The surface described here centers on an exposed phenylalanine of the target, with a leucine and an aspartate close by and a cluster of arginines to one side. The target is a helicase-associated domain-containing protein, and the binder is a 65-residue minibinder. All structures and binding outcomes below are the output of a structure prediction model; none is a laboratory measurement.

Target sequence: MHPGQLTLLAQLGRDPVPAPGSQAGGQLPARERAFRRGLAAARFFLEREGHLDVPQRHIETLDDGDHVRLGQWLSNVRRRRSALSPQRQEALAELGL

Starting binder sequence: SPPSKLSHRELQRFFLELLDIVERNPSMSREQVREFVERVGRSRGVSEEDIEEVVRFLIIIVFAN

Backbone model:
């Protein structure tokens, strides 16, 4: 499975960065990266557990080794829901939040 | 061989790998992201159901600004 995919990934990942103003993925602002990681962790918990009643102290470990304090993250987004952008509110709604 | 349904762990790894690539190519449109995930998933024998789940959630995450 793994070796055959390198050609497509290499074509996309090796292409010059032709678009001016493109941002490298590893240079995302920490806040933006944290929100995406929170959404991913919440989705992975939901897929595994079937619900998002996550204990406050729960830490979700992603397969890339990153640790997300998912319980705290969920508490924060629930509290601040109306202050989030419409796009972020919709992303939470897609998870059933 | 026929397409296969990924385990939760395989799906997570697939998703995170593709997210990294899309973040390195921030000018991609929603349609380009869909086409990219479909091409990679099909070349790896991933089921259409799993491909669609990855497409849908990846678009949600990347474009939730």
């Amino acid at each position: 499975m793994h070796p055959g995919q390198l050609t497509l990934l290499a074509q996309l990942g090796r292409d010059p960065v032709p678009a001016p103003g493109s941002q490298a993925g590893g240079q995302l602002p920490a806040r933006e990266r944290a929100f995406r990681r929170g959404l991913a962790a919440a989705r992975f918990f939901l897929e595994r557990e079937g619900h998002l009643d996550v204990p406050q102290r729960h830490i979700e470990t992603l397969d890339d080794g990153d640790h997300v304090r998912l319980g705290q993250w969920l508490s924060n987004v629930r509290r601040r829901r109306s202050a989030l952008s419409p796009q972020r509110q919709e992303a939470l709604a897609e998870l059933g939040l | 061989s026929p397409p296969s349904k990924l385990s939760h762990r395989e799906l997570q790894r697939f998703f995170l790998e593709l997210l990294d690539i899309v973040e390195r190519n921030p000018s991609m449109s929603r349609e380009q992201v869909r086409e990219f995930v479909e091409r990679v998933g099909r070349s790896r024998g991933v089921s259409e159901e799993d491909i669609e789940e990855v497409v849908r959630f990846l678009i949600i995450i990347v474009f939730a600004n």

The phenylalanine is target Phe44, flanked by target Leu62 and Asp63. In the starting model, binder helix 1 covers this area: Phe15 and Leu16 contact target Phe44, while Gln12 and Arg13 reach target Asp63. Further along the same helix, binder Glu23 pairs with target Arg36. Binder helix 3 supplies the other half of the interface. Its Phe57, Ile60 and Ile61 cover target Leu39, Ala40, Ala91 and Leu95, and its Glu53 and Arg56 form salt bridges with target Arg43 and Glu94. The chain ends beside target Ser85 and Arg88.

## Trial 1: Gln12Arg

The first substitution is Gln12Arg, in binder helix 1. Predicted affinity is higher, and the change is carried forward. Gln12 touches target Phe44, Leu62 and Asp63, and its side chain hydrogen-bonds to the backbone of Asp63. Arg12 gives up that bond and the Leu62 contact but forms a salt bridge with Asp63, as the pose shifts. The likely reason is charge: a positive side chain suits an acidic neighbor better than a neutral one.

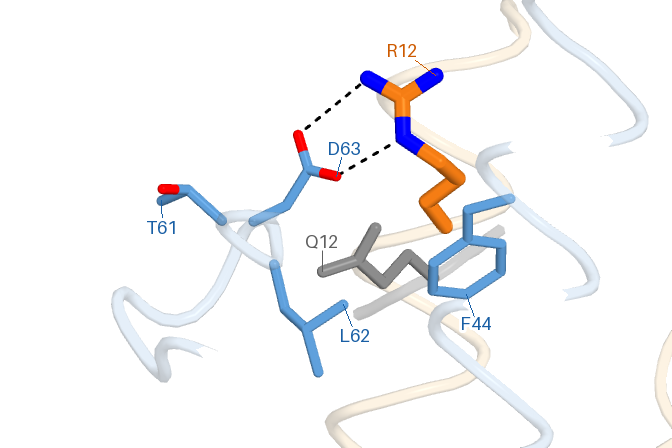
Close-up of Gln12Arg, with the old side chain in gray, the new one in orange and target residues Phe44, Thr61, Leu62 and Asp63 in blue. Only one of the repeated predictions is pictured each time, with dashes for its possible hydrogen bonds; only those that persist from model to model count as bonds in the text.

## Trial 2: Leu16Phe

Leu16Phe changes a helix 1 residue at the center of the site, and it is predicted to be strongly harmful. The best design so far keeps Leu16, which lies against target Phe44, Leu62, Asp63 and Asp64. Phe16 keeps the first three and adds target Ala40, yet the pose shifts. Binder Arg13 loses target Asp63, and binder Arg12, though it gains a salt bridge with target Glu60, ends up near the like charge of target Arg48. The larger aromatic ring probably fits poorly in the space leucine fills.

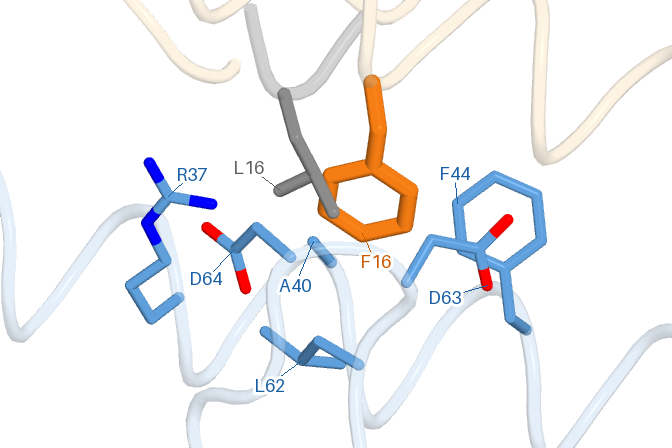
Close-up of Leu16Phe beside target residues Arg37, Ala40, Phe44, Leu62, Asp63 and Asp64.

## Trial 3: Glu53Asp

In binder helix 3, Glu53Asp keeps the negative charge on a shorter side chain. Predicted affinity is essentially unchanged, so Glu53 stays. Glu53 forms a salt bridge with target Arg43 but also sits near the like charge of target Glu47. Asp53 only grazes Arg43, and the salt bridge between binder Arg56 and target Glu94 disappears as well. Losing an attraction and a repulsion together may roughly balance out.

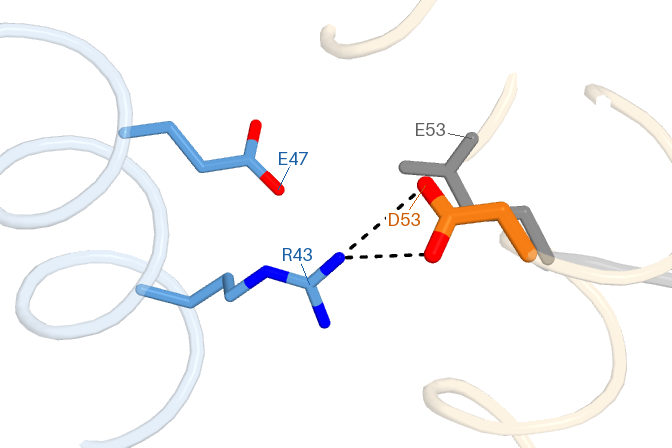
Close-up of Glu53Asp beside target residues Arg43 and Glu47.

## Trial 4: Leu16Arg

Leu16Arg returns to the center of helix 1 with a long, charged side chain. It is expected to reduce affinity greatly, and Leu16 is retained. Arg16 touches target Asp63 and forms a salt bridge with target Asp66, but the contacts with target Phe44 and Leu62 vanish. The pose shifts, and binder Arg12 loses its own salt bridge with Asp63. A charged group is probably a poor replacement for a greasy one against Phe44 and Leu62, even with acids nearby.

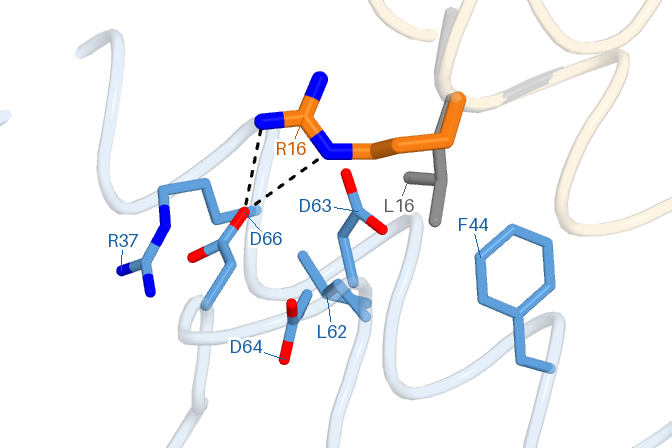
Close-up of Leu16Arg beside target residues Arg37, Phe44, Leu62, Asp63, Asp64 and Asp66.

## Trial 5: Ala64Met

Ala64Met places a longer side chain near the binder's C-terminus. The substitution is predicted to be very harmful and is not kept. Ala64 rests on target Arg88 and makes a backbone hydrogen bond to it. Met64 instead touches target Glu90, Ala91 and Glu94, and the Arg88 bond is lost, as is the backbone hydrogen bond from binder Asn65 to target Ser85. New contacts from binder Phe57 to target Phe44 and from binder Ile60 to target Leu95 do not make up for this in the prediction. Methionine's bulk may be what displaces the chain end.

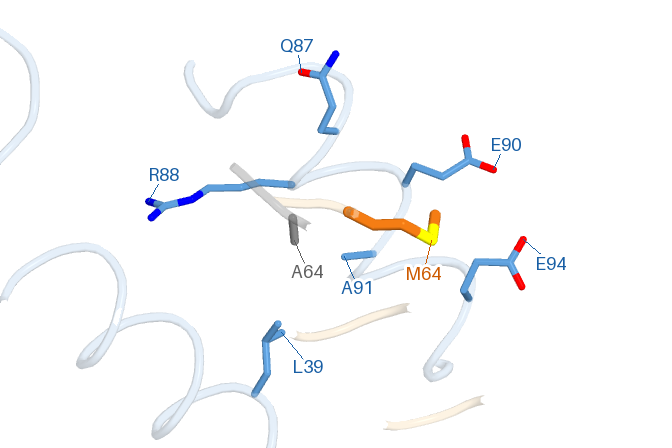
Close-up of Ala64Met beside target residues Leu39, Gln87, Arg88, Glu90, Ala91 and Glu94.

## Trial 6: Arg39His

Arg39His lies in binder helix 2 and is predicted to be harmless, with no gain to carry forward. Arg39 has no lasting contact with the target. His39 settles against target Leu9, but this single new contact seems to add little, perhaps because it lies apart from the main interface.

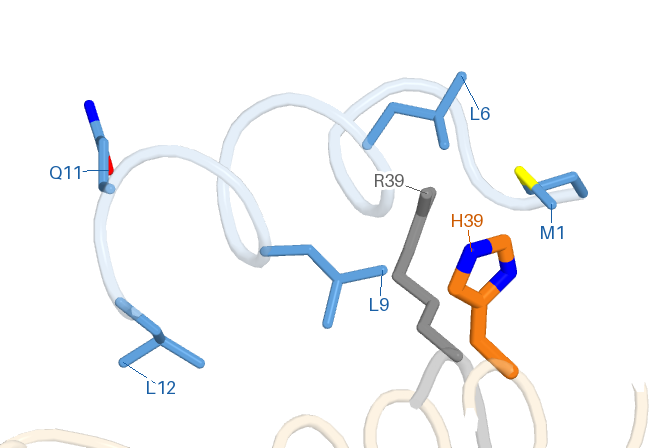
Close-up of Arg39His beside target residues Met1, Leu6, Leu9, Gln11 and Leu12.

## Trial 7: Glu53Thr

Position 53 changes again, this time to an uncharged residue, in Glu53Thr. Predicted affinity stays about level, and the best design so far is unchanged. As with aspartate, the salt bridge to target Arg43 gives way to a light touch, the nearby like charge of target Glu47 no longer matters, and binder Arg56 loses target Glu94. The same balance of lost attraction and lost repulsion could account for both results.

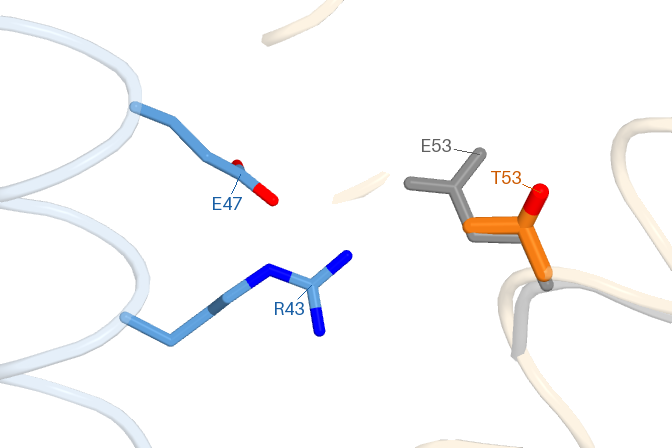
Close-up of Glu53Thr beside target residues Arg43 and Glu47.

## Trial 8: Asn25Glu

Asn25Glu adds a negative charge in the loop after binder helix 1. It is predicted to be neutral and is not adopted. Neither Asn25 nor Glu25 holds a steady target contact. Binder Asp20 gains a salt bridge with target Arg37, but the predicted ranking does not reflect it, possibly because binder Glu23 already serves the same arginine-rich patch.

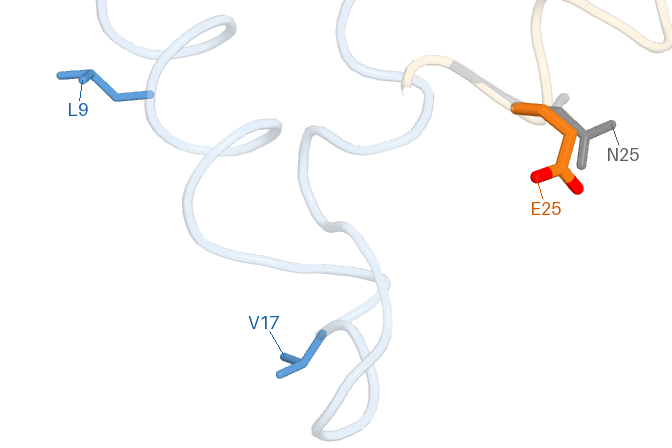
Close-up of Asn25Glu beside target residues Leu9 and Val17.

## Trial 9: Phe63Val

Phe63Val trims an aromatic residue near the end of binder helix 3. Predicted affinity is lower, and Phe63 remains. Both side chains make only glancing contact with target Gln87, so direct contacts do not explain the drop. The pose shifts, which hints that the larger phenylalanine helps hold the arrangement, but the model leaves the cause open.

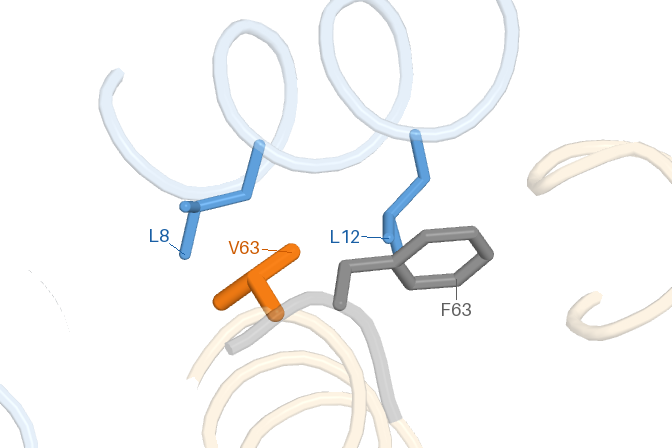
Close-up of Phe63Val, with the old binder laid onto the new pose, beside target residues Leu8 and Leu12.

## Trial 10: Ser27Asn

Ser27Asn exchanges one small polar loop residue for another, slightly larger one. No meaningful change in affinity is predicted, and Ser27 stays. Neither version has a steady contact with the target, and no other contact changes, which fits the flat result.

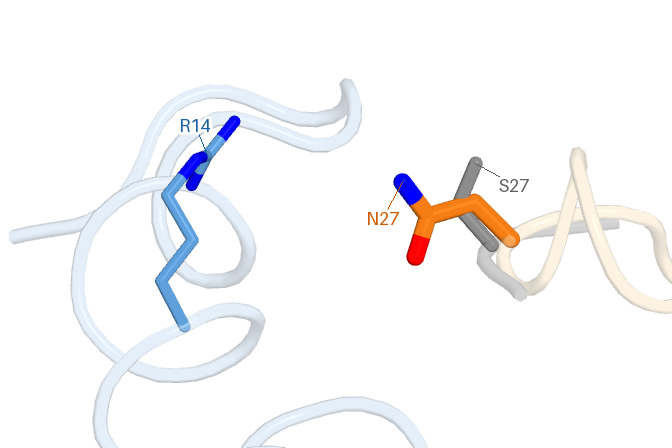
Close-up of Ser27Asn beside target residue Arg14.

## Trial 11: Glu35Ala

Glu35Ala removes a charge from binder helix 2. The substitution is predicted to be harmless but brings no benefit, so it is dropped. Position 35 has no steady target contact before or after. Elsewhere, binder Glu23 loses its salt bridge with target Arg37, a loss the prediction appears to tolerate.

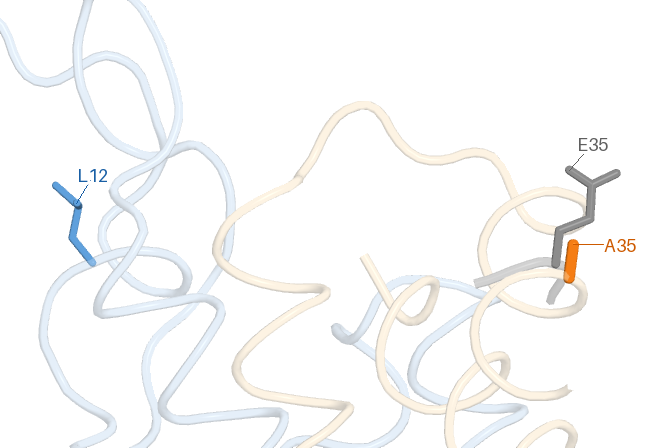
Close-up of Glu35Ala beside target residue Leu12.

## Trial 12: Asp20Glu

Asp20Glu lengthens an acidic side chain in binder helix 1. Predicted affinity holds steady, and Asp20 is kept. Although target arginines lie nearby, neither acid makes a steady contact in these models. The pose shifts without an evident cost or gain, and extra reach alone does not secure a salt bridge here.

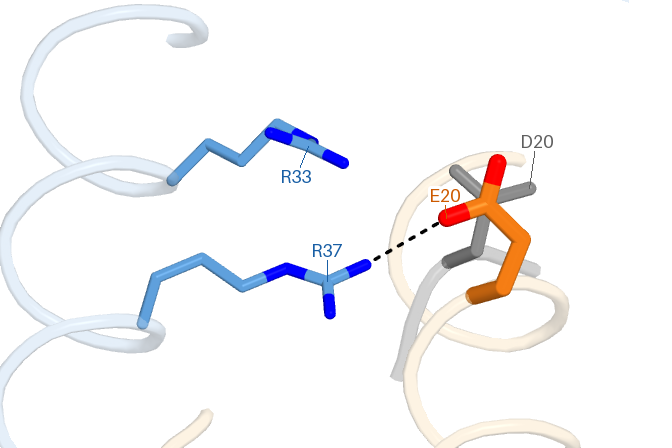
Close-up of Asp20Glu beside target residues Arg33 and Arg37.

## Trial 13: Leu16Ser

Leu16Ser puts a small polar residue at the center of helix 1. It is expected to reduce affinity severely, and the best design so far still carries Leu16. Ser16 barely reaches target Phe44 and Asp63 and loses target Leu62 and Asp64. Binder Arg13 also loses Asp63, binder Glu23 loses target Arg37, and binder Ile61 loses target Ala40. The simplest inference is that serine is too small and too polar to cover this greasy patch.

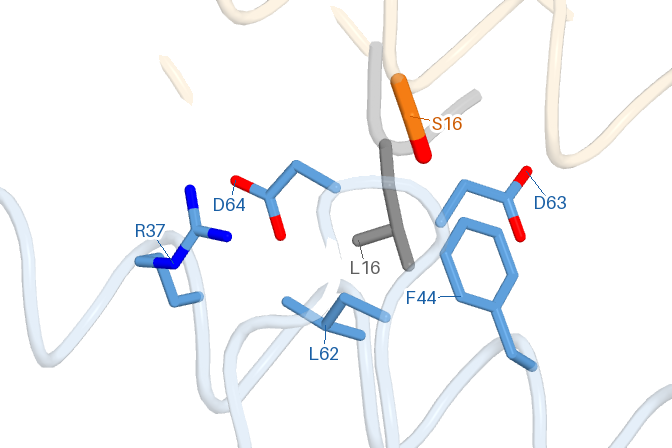
Close-up of Leu16Ser beside target residues Arg37, Phe44, Leu62, Asp63 and Asp64.

## Trial 14: Arg24Ala

Arg24Ala removes a positive charge from binder helix 1. Predicted affinity barely moves, and the substitution is not carried forward. Neither residue holds a steady target contact. Binder Asp20 gains a salt bridge with target Arg37 but also comes near the like charge of target Asp64, and these two effects may cancel.

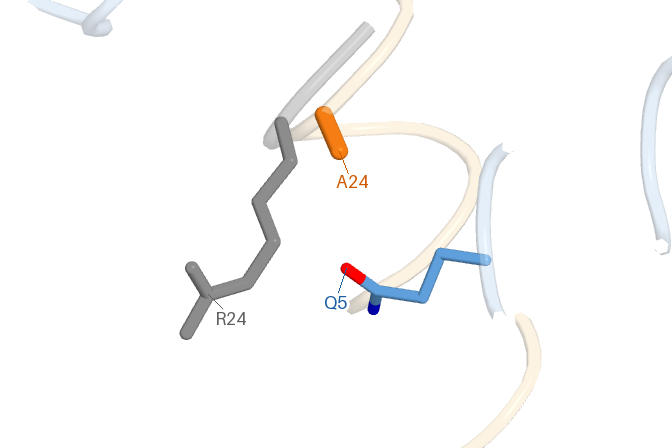
Close-up of Arg24Ala beside target residue Gln5.

## Trial 15: Val22Thr

Val22Thr swaps a greasy helix 1 residue for a polar one of similar size. It is predicted to be helpful, and it joins Gln12Arg in the best design so far. Val22 has no steady target contact, whereas Thr22 lightly touches target Arg36. Binder Pro26 gains target Leu28, while binder Glu23 gives up Arg36 and pairs with target Arg33 and Arg37. A polar side chain may sit more comfortably beside an arginine, but such modest changes do not fully explain the gain.

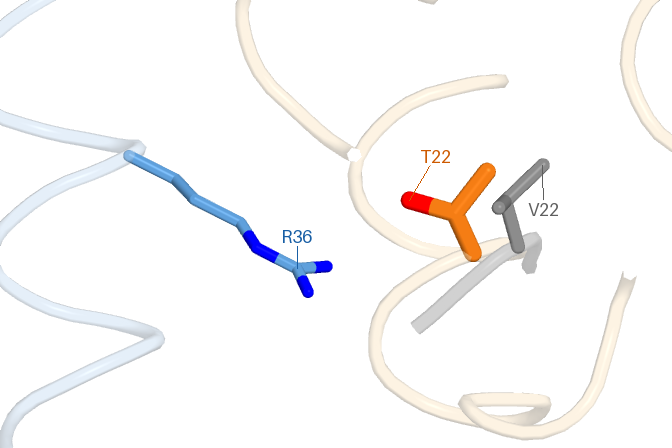
Close-up of Val22Thr beside target residue Arg36.

## Trial 16: Glu23Asp

Glu23Asp shortens the acid facing the target's arginines. Predicted affinity is about the same, so Glu23 stays. Glu23 touches target Leu28 and Arg33 and forms salt bridges with Arg33 and Arg37. Asp23 keeps both contacts, pairs with target Arg36 instead, and adds a backbone-to-backbone hydrogen bond with Leu28. The pose shifts; binder Asp20 gains Arg37, while binder Phe15 loses target Phe44 and Pro26 loses Leu28. Since either acid finds an arginine, the charge probably matters more than the length.

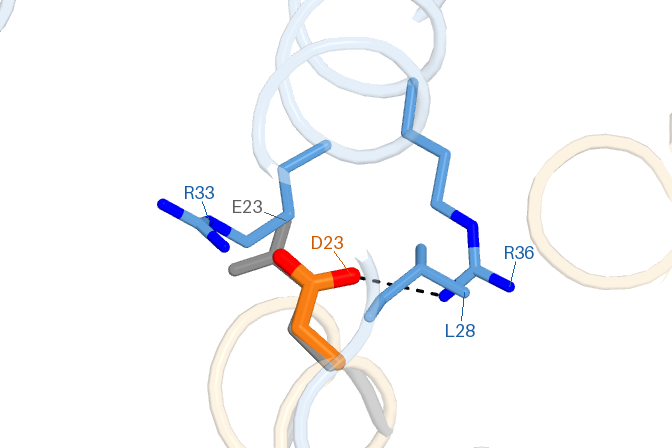
Close-up of Glu23Asp, with the old binder laid onto the new pose, beside target residues Leu28, Arg33 and Arg36.

## The resulting design

The overall best design carries Gln12Arg and Val22Thr, and its predicted affinity is far higher than that of the starting binder.

Final binder sequence: SPPSKLSHRELRRFFLELLDITERNPSMSREQVREFVERVGRSRGVSEEDIEEVVRFLIIIVFAN

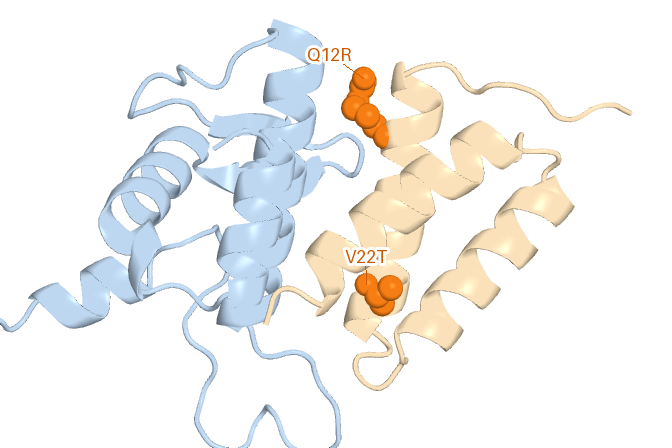
The whole final complex, with the target in pale blue, the binder in pale orange and the side chains that differ from the start as orange spheres.

## What this target wants from a binder

The predictions favor leucine at binder position 16, against target Phe44 and Leu62. A larger ring, a long charged chain and a small polar group are all predicted to be strongly harmful there. Position 12 favors arginine over glutamine, facing target Asp63.

Near the target's arginines, an acid at position 23 is favored, and glutamate and aspartate are predicted to serve equally well. Threonine is preferred to valine at position 22, for reasons the contacts only partly show. Position 53 tolerates glutamate, aspartate or threonine, so its salt bridge with target Arg43 appears dispensable.

At the C-terminal end, small alanine at position 64 is favored over methionine, and phenylalanine at position 63 over valine. Binder Phe57, Ile60 and Ile61 supply much of the greasy contact from helix 3, and Arg56 pairs with target Glu94, but none of these four is varied here, so their importance is inferred from contacts alone.

The single substitutions tried at positions 20, 24, 25, 27, 35 and 39, where the binder has little or no steady contact, are predicted to make no real difference. The predictions advise against disturbing the leucine at the center or adding bulk at position 64, and they suggest that a new salt bridge does not make up for a lost greasy contact at target Phe44.